# Side-chain changes in a nanobody against glycine cleavage system H protein

The target was the glycine cleavage system H protein from Spirochaetota, a lipoyl carrier that shuttles intermediates during glycine breakdown. The site lay mainly along its C-terminal helix and the neighboring loops.

Target sequence: MSKIVEGLRYSKDHEWVRLEGDKAYVGITDHAQHELGEIVFVELPPLGERYGKGEEISTVESVKAASAILNPIEGVVSEANEDLDGSPELVNEDCYQHHLYVLQSYSKEDYESLLDAKLYEAYLASL

Starting nanobody sequence: QVQLQESGGGLVQAGGSLRLSCAASGSISNILIMGWYRQAPGKQRELVAHSILNVGADYADSVKGRFTISRDNAKNTVYLQMNSLKPEDTAVYYCNAIDLTPDDELERYWGQGTQVTVSS

Predicted structure:
Amino acid sequence: MSKIVEGLRYSKDHEWVRLEGDKAYVGITDHAQHELGEIVFVELPPLGERYGKGEEISTVESVKAASAILNPIEGVVSEANEDLDGSPELVNEDCYQHHLYVLQSYSKEDYESLLDAKLYEAYLASL
Amino acid sequence: QVQLQESGGGLVQAGGSLRLSCAASGSISNILIMGWYRQAPGKQRELVAHSILNVGADYADSVKGRFTISRDNAKNTVYLQMNSLKPEDTAVYYCNAIDLTPDDELERYWGQGTQVTVSS
Repeated sequence: MSKIVEGLRYSKDHEWVRLEGDKAYVGITDHAQHELGEIVFVELPPLGERYGKGEEISTVESVKAASAILNPIEGVVSEANEDLDGSPELVNEDCYQHHLYVLQSYSKEDYESLLDAKLYEAYLASL
Repeated sequence: QVQLQESGGGLVQAGGSLRLSCAASGSISNILIMGWYRQAPGKQRELVAHSILNVGADYADSVKGRFTISRDNAKNTVYLQMNSLKPEDTAVYYCNAIDLTPDDELERYWGQGTQVTVSS
């Protein structure tokens, strides 16, 4: 029942990655935002820092729970989506249109190791 | 149609080991995930471990460090090495596979199950 967008790559921790040139946009999946419920706060990562794959980089808080965001691919944070500071519910409205942060100098190897849309769909079915 | 056949279950004392096998046969296209679930009497079926093609494995917290899933893609076979078994591991263990058909659809298949009994 969760929406999955073709052309993105997915982590087992329910983040998506979209590549646009030298930038990698990162957000949480429709599955993740459904599991969290109403999102009330997004802690955006600081700019200019390098994070490794699997490293805690951000936190998303809902009325039900707080969830750590584990960085899906190694890279340097070049942008954070400041719209989410005032309007975190945008992630609930359309999580694929509202990224959390952007990486540059990212690992292409890490990106290629992520799940494509069909494999992520199968992964969700296996949970 | 894909058929899954489990083997390797049995009775073992606590602290012991068993190795489960599950072979897939039939009209296989591209099996993306093979895994193991278990169901104890009076409980719901739960995921134990699964192997994701070209990505790796994932484990339930209750078995992490004791169980190891491995996959032989040439034989379409998945294995579950179960070490340091506890009475709480007693259950029917079911193999599961998710195949991607040529029509780009996911099809899920279950084995008939194999009993694992761990005595104290």

Residues are numbered sequentially along each chain, without an antibody numbering scheme. All structures were modeled, so every effect on binding should be read as a prediction rather than a measurement.

The target helix offered a largely nonpolar face of Leu119, Ala122, Tyr123 and Ala125, bordered by Lys118, Glu121 and Ser126, with Lys12, Ser113 and Leu115 nearby. The starting nanobody met this site with all three complementarity-determining regions (CDRs) and its framework residue Tyr37. Each variant was made from, and compared with, the baseline, meaning the best design up to that point.

## 1. Ile52Tyr

Ile52Tyr, in CDR2, was predicted to be severely damaging. The isoleucine had rested against target Leu119 and Tyr123, whereas the variant could not be placed reliably on the target. Tyrosine is longer and ends in a polar hydroxyl, so it may have crowded this nonpolar patch. The starting design remained the baseline.

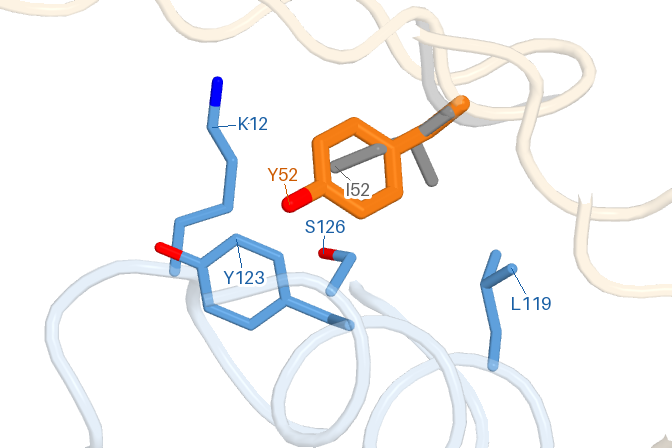
Ile52Tyr overlaid on the earlier pose, with the old side chain in gray, the new one in orange, and target Lys12, Leu119, Tyr123 and Ser126 in blue. Only one of the repeated predictions is pictured each time, with dashes for its possible hydrogen bonds; the discussion ignores those that don't recur across predictions.

## 2. Asp58Phe + Leu106Pro

The pair Asp58Phe + Leu106Pro was computed to be highly unfavorable and was discarded. Asp58 in CDR2 had only grazed target Tyr123, while Leu106 in CDR3 lay against target Glu121 and Ala122. No dependable model of the new complex emerged. Proline could have removed packing and constrained the loop, but the exchange of a charge for a bulky ring could also have been responsible.

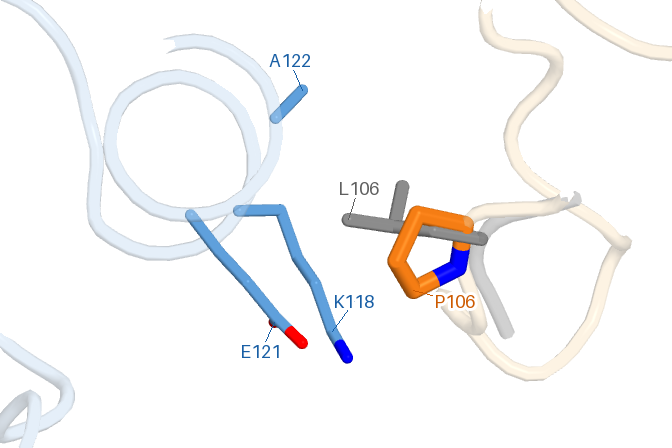
Leu106Pro superimposed on the earlier pose, beside target Lys118, Glu121 and Ala122.

## 3. Ile98Leu

For Ile98Leu, in CDR3, the predicted effect was very damaging, and the baseline stood. Ile98 had covered target Ala122, Ala125 and Ser126; with leucine, the binding geometry became uncertain. These side chains are isomers that branch at different carbons, which suggested that shape mattered here even when size and hydrophobicity were preserved.

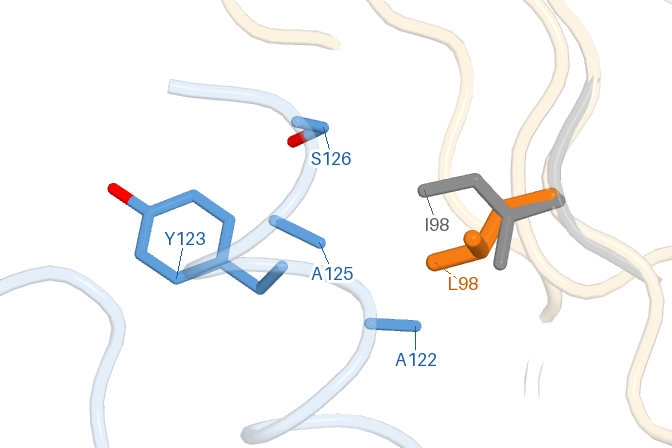
Ile98Leu overlaid on the earlier pose, with target Ala122, Tyr123, Ala125 and Ser126.

## 4. Leu106Phe

Leu106Phe was computed to be strongly unfavorable and was not kept. Leucine had packed against target Glu121 and Ala122, but the variant had no convincing arrangement on the helix. Phenylalanine is also hydrophobic, so the likelier difficulty was fitting a broad, rigid ring into the space leucine had occupied.

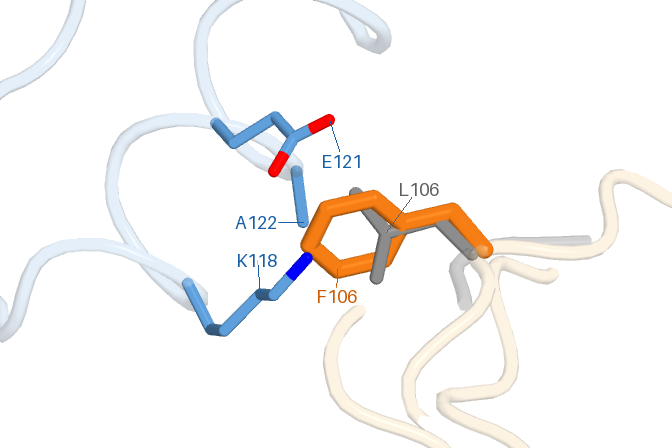
Leu106Phe placed on the earlier pose, next to target Lys118, Glu121 and Ala122.

## 5. Leu32Lys

The CDR1 mutation Leu32Lys was predicted to be highly damaging, so leucine stayed. It had touched target Leu119 and Ala122, and the lysine variant gave no trustworthy contacts to compare. A positive charge was probably a poor match for this nonpolar surface, particularly with target Lys118 close by.

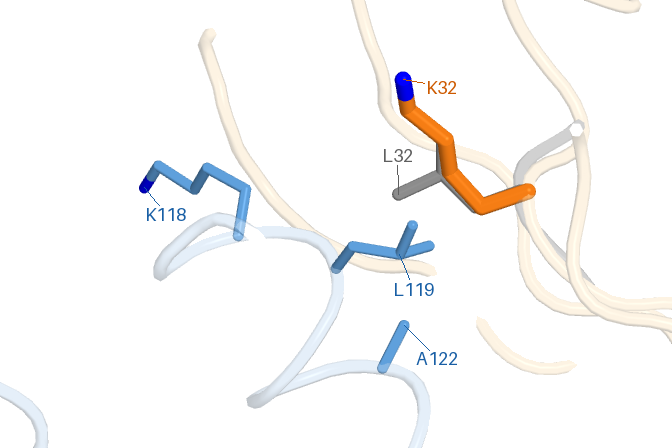
Leu32Lys with target Lys118, Leu119 and Ala122.

## 6. Leu53Val + Leu106Phe

Together, Leu53Val + Leu106Phe were computed to be very unfavorable, and neither was retained. Leu53 in CDR2 had made only marginal contact with target Leu119, whereas binder Leu106 sat on target Glu121 and Ala122. The modeled complex was again unreliable. Leu106Phe had produced a similar result alone, so the valine evidently failed to rescue it, although its own effect remained unknown.

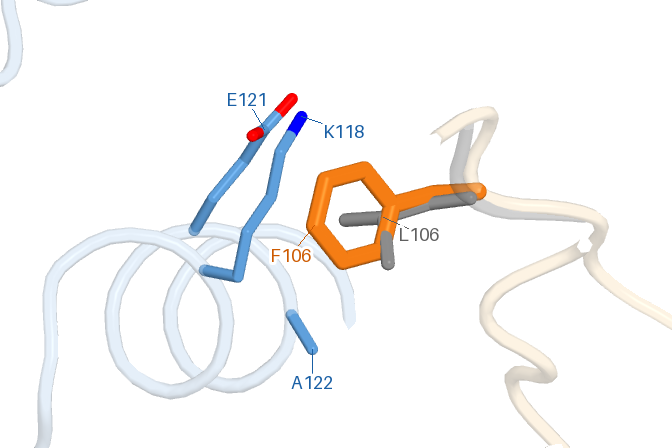
Leu106Phe from the double variant, overlaid on the earlier pose with target Lys118, Glu121 and Ala122.

## 7. Val55His

Val55His, in CDR2, was predicted to be advantageous and became the baseline. Valine had contacted only target Leu115. Histidine kept that packing, reached target Leu119 and hydrogen-bonded to the backbone of target Ser113, while its own backbone formed a hydrogen bond with target Lys12.

An imidazole ring can both lie against nonpolar side chains and make hydrogen bonds through its nitrogens. That combination plausibly suited this edge of the site, where leucines adjoined accessible backbone.

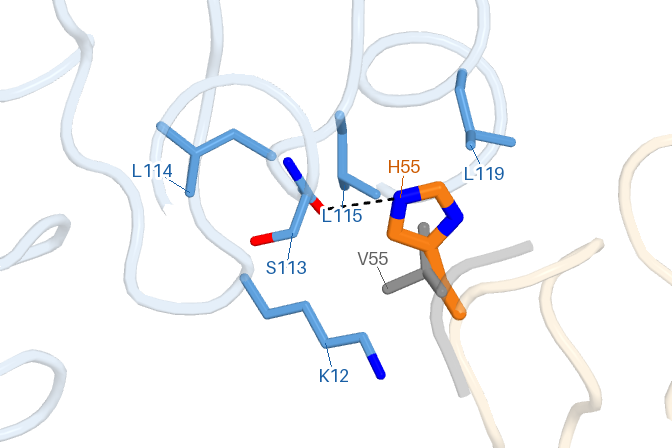
Val55His among target Lys12, Ser113, Leu114, Leu115 and Leu119.

## 8. Ile52Val + Ile98Phe

Added to the His55 baseline, Ile52Val + Ile98Phe was computed to be favorable, and both mutations were carried forward. Ile52 had by then been touching target Lys12, Leu119 and Tyr123; the shorter valine retained only Leu119. Phe98 covered target Ala122, Ala125 and Ser126, as isoleucine had. Elsewhere, binder Leu100 gained contact with target Lys118, and binder Leu32 lost contact with target Ala122.

The small target residues beneath position 98 may have offered a shallow surface that accepted a flat ring more readily than leucine's forked tip. Neither mutation was tested alone, however, so the gain belonged to the pair.

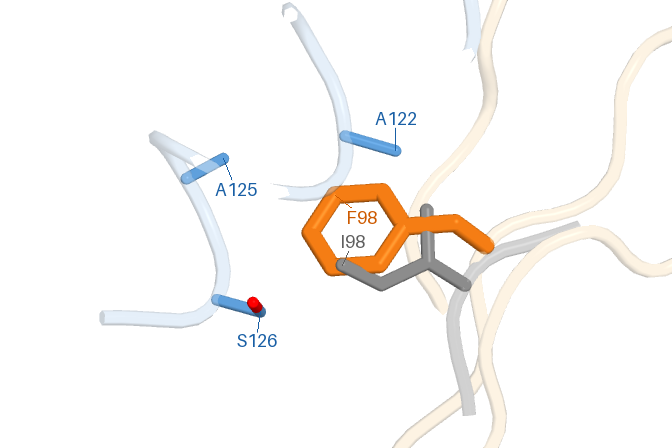
Ile98Phe with target Ala122, Ala125 and Ser126.

## 9. Asp104Tyr

In CDR3, Asp104Tyr was predicted to be advantageous, and it joined the baseline. Both residues hydrogen-bonded to target Lys118 through their own backbone, so the contacts did not explain the improvement. A negative side chain was evidently not required here, despite the neighboring lysine.

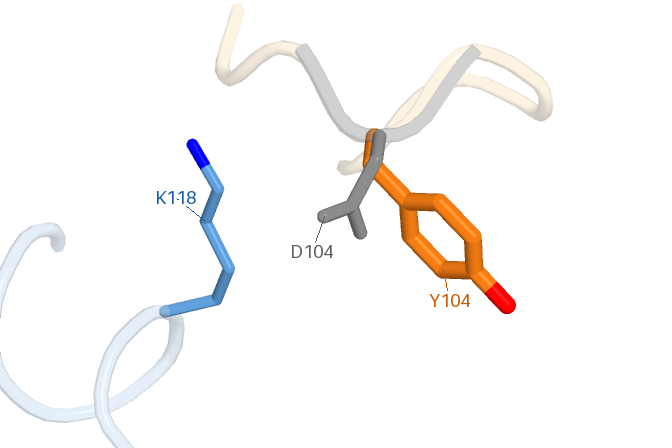
Asp104Tyr beside target Lys118.

## 10. Asp58Ala

Asp58Ala was computed to be strongly unfavorable, and aspartate was retained. Although peripheral in the starting design, binder Asp58 had come to pack against target Lys12 and form a salt bridge with it. Alanine cannot supply that charge pairing, which probably explained why the variant lacked a well-defined pose. A position's role could thus change as the design around it changed.

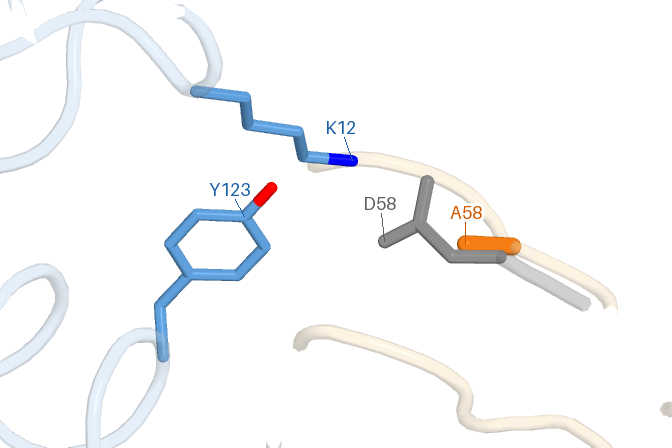
Asp58Ala with target Lys12 and Tyr123.

## 11. Ile33Phe

The predicted effect of Ile33Phe, in CDR1, was severely damaging, leaving the baseline unchanged. Ile33 had sat at the center of the nonpolar face, against target Leu119, Ala122 and Tyr123. With phenylalanine, the nanobody had no credible placement. The larger ring may have lacked room and pushed neighboring contacts apart.

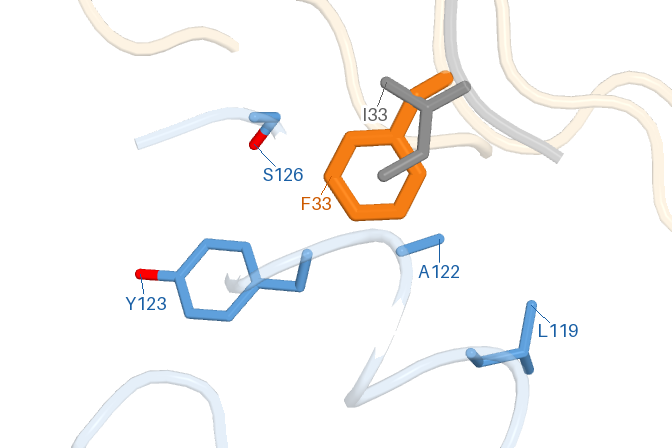
Ile33Phe with target Leu119, Ala122, Tyr123 and Ser126.

## 12. Leu100Ser

Leu100Ser, in CDR3, was computed to be unfavorable and was dropped. Leucine had packed against target Lys118, which serine scarcely reached. Binder Leu32 and Leu106 picked up contacts with that lysine, but these did not offset the change. Lysine carries a hydrocarbon stretch below its charged tip, and leucine probably covered it better than a short, polar residue could.

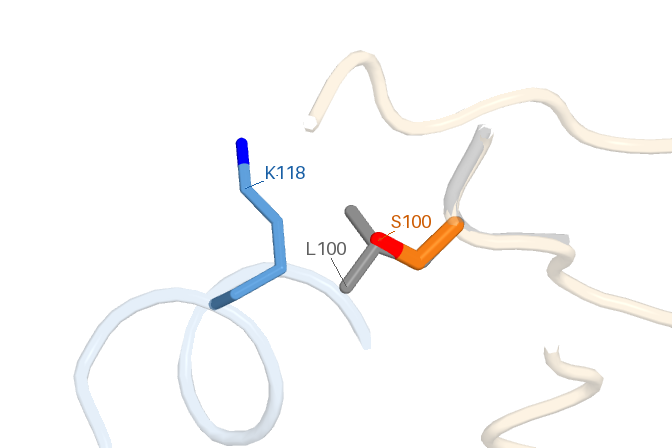
Leu100Ser next to target Lys118.

## 13. Gly56Trp + Leu100Asp

Gly56Trp + Leu100Asp was predicted to be very damaging, and neither mutation was adopted. Gly56 in CDR2 had brushed target Lys12, and binder Leu100 had rested on target Lys118. The new complex was too uncertain to interpret. Tryptophan might have crowded or strained CDR2, while aspartate might have sacrificed nonpolar packing despite its complementary charge; the two effects could not be separated.

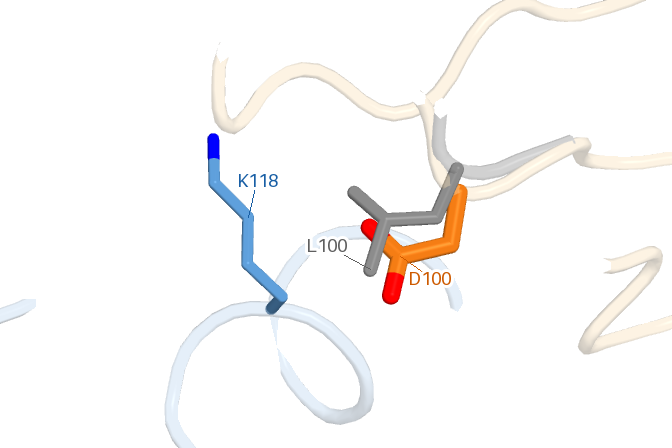
Leu100Asp superimposed on the earlier pose, with target Lys118.

## 14. Leu106Asn

Leu106Asn was computed to be highly unfavorable and was set aside. Leucine's packing on target Glu121 and Ala122 gave way to a complex with no reliable geometry. Asparagine is roughly similar in shape but polar. Taken with the phenylalanine result, this suggested that the position needed both nonpolar character and a leucine-like fit.

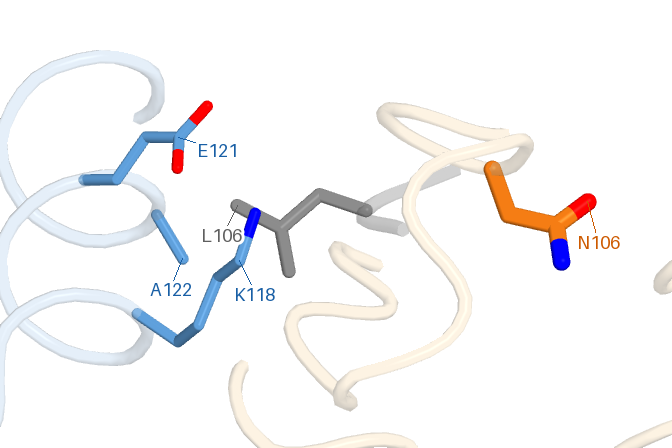
Leu106Asn overlaid on the earlier pose, near target Lys118, Glu121 and Ala122.

## 15. Leu53Phe

Leu53Phe, in CDR2, was predicted to be damaging, so the baseline kept its leucine. Both side chains made only glancing contact with target Leu119, and the interface therefore offered no clear reason for the loss.

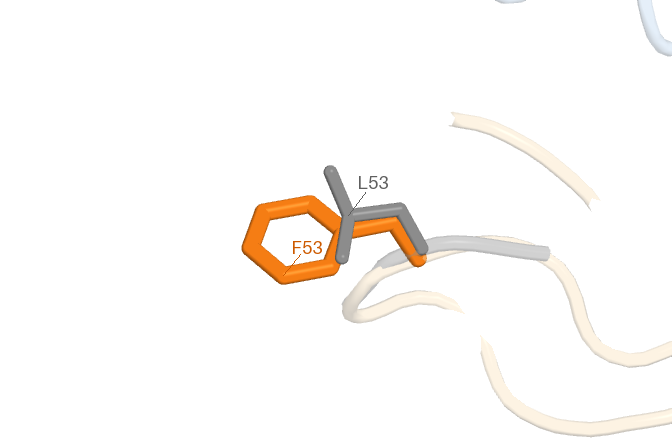
Leu53Phe, with no target residue near enough to be drawn.

## The resulting design and what the target wanted

The best design was variant 9, carrying Ile52Val + Val55His + Ile98Phe + Asp104Tyr. It was computed to be far more favorable than the start, and its interface was modeled with confidence.

Final nanobody sequence: QVQLQESGGGLVQAGGSLRLSCAASGSISNILIMGWYRQAPGKQRELVAHSVLNHGADYADSVKGRFTISRDNAKNTVYLQMNSLKPEDTAVYYCNAFDLTPDYELERYWGQGTQVTVSS

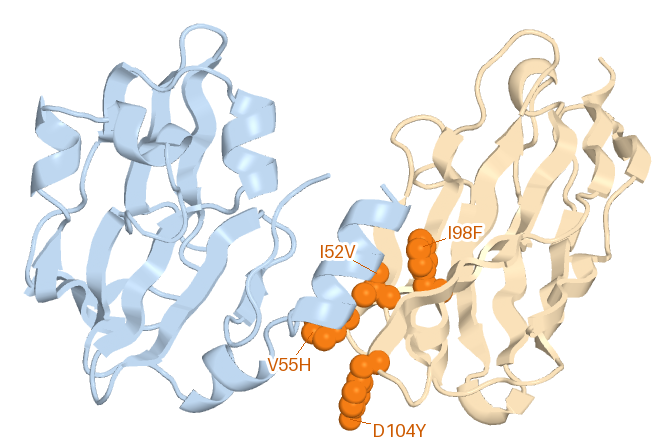
The whole final complex, with the target in pale blue, the binder in pale orange and the side chains that differ from the start as orange spheres.

The predictions favored closely fitted nonpolar side chains along the target helix: binder Leu32, Ile33 and Leu106 around target Leu119 and Ala122, and binder Leu100 against target Lys118. A small aliphatic Val52 and an aromatic Phe98 in the binder were favored as a pair.

Polar contacts surrounded that core. Binder His55 hydrogen-bonded to target Lys12 and Ser113, and binder Asp58 supplied a negative charge for the same lysine. At the helix end, binder Tyr37 and His50 hydrogen-bonded to target Ser126, and binder Arg108 to the backbone of target Ala125, although these positions were never varied. Tyrosine was preferred to aspartate at binder position 104, whose backbone engaged target Lys118.

The binder changes to avoid, according to the predictions, were aromatic bulk at positions 33, 52, 53 and 106, polar or charged replacements for the leucines at 32, 100 and 106, leucine at 98, and loss of the carboxylate at 58.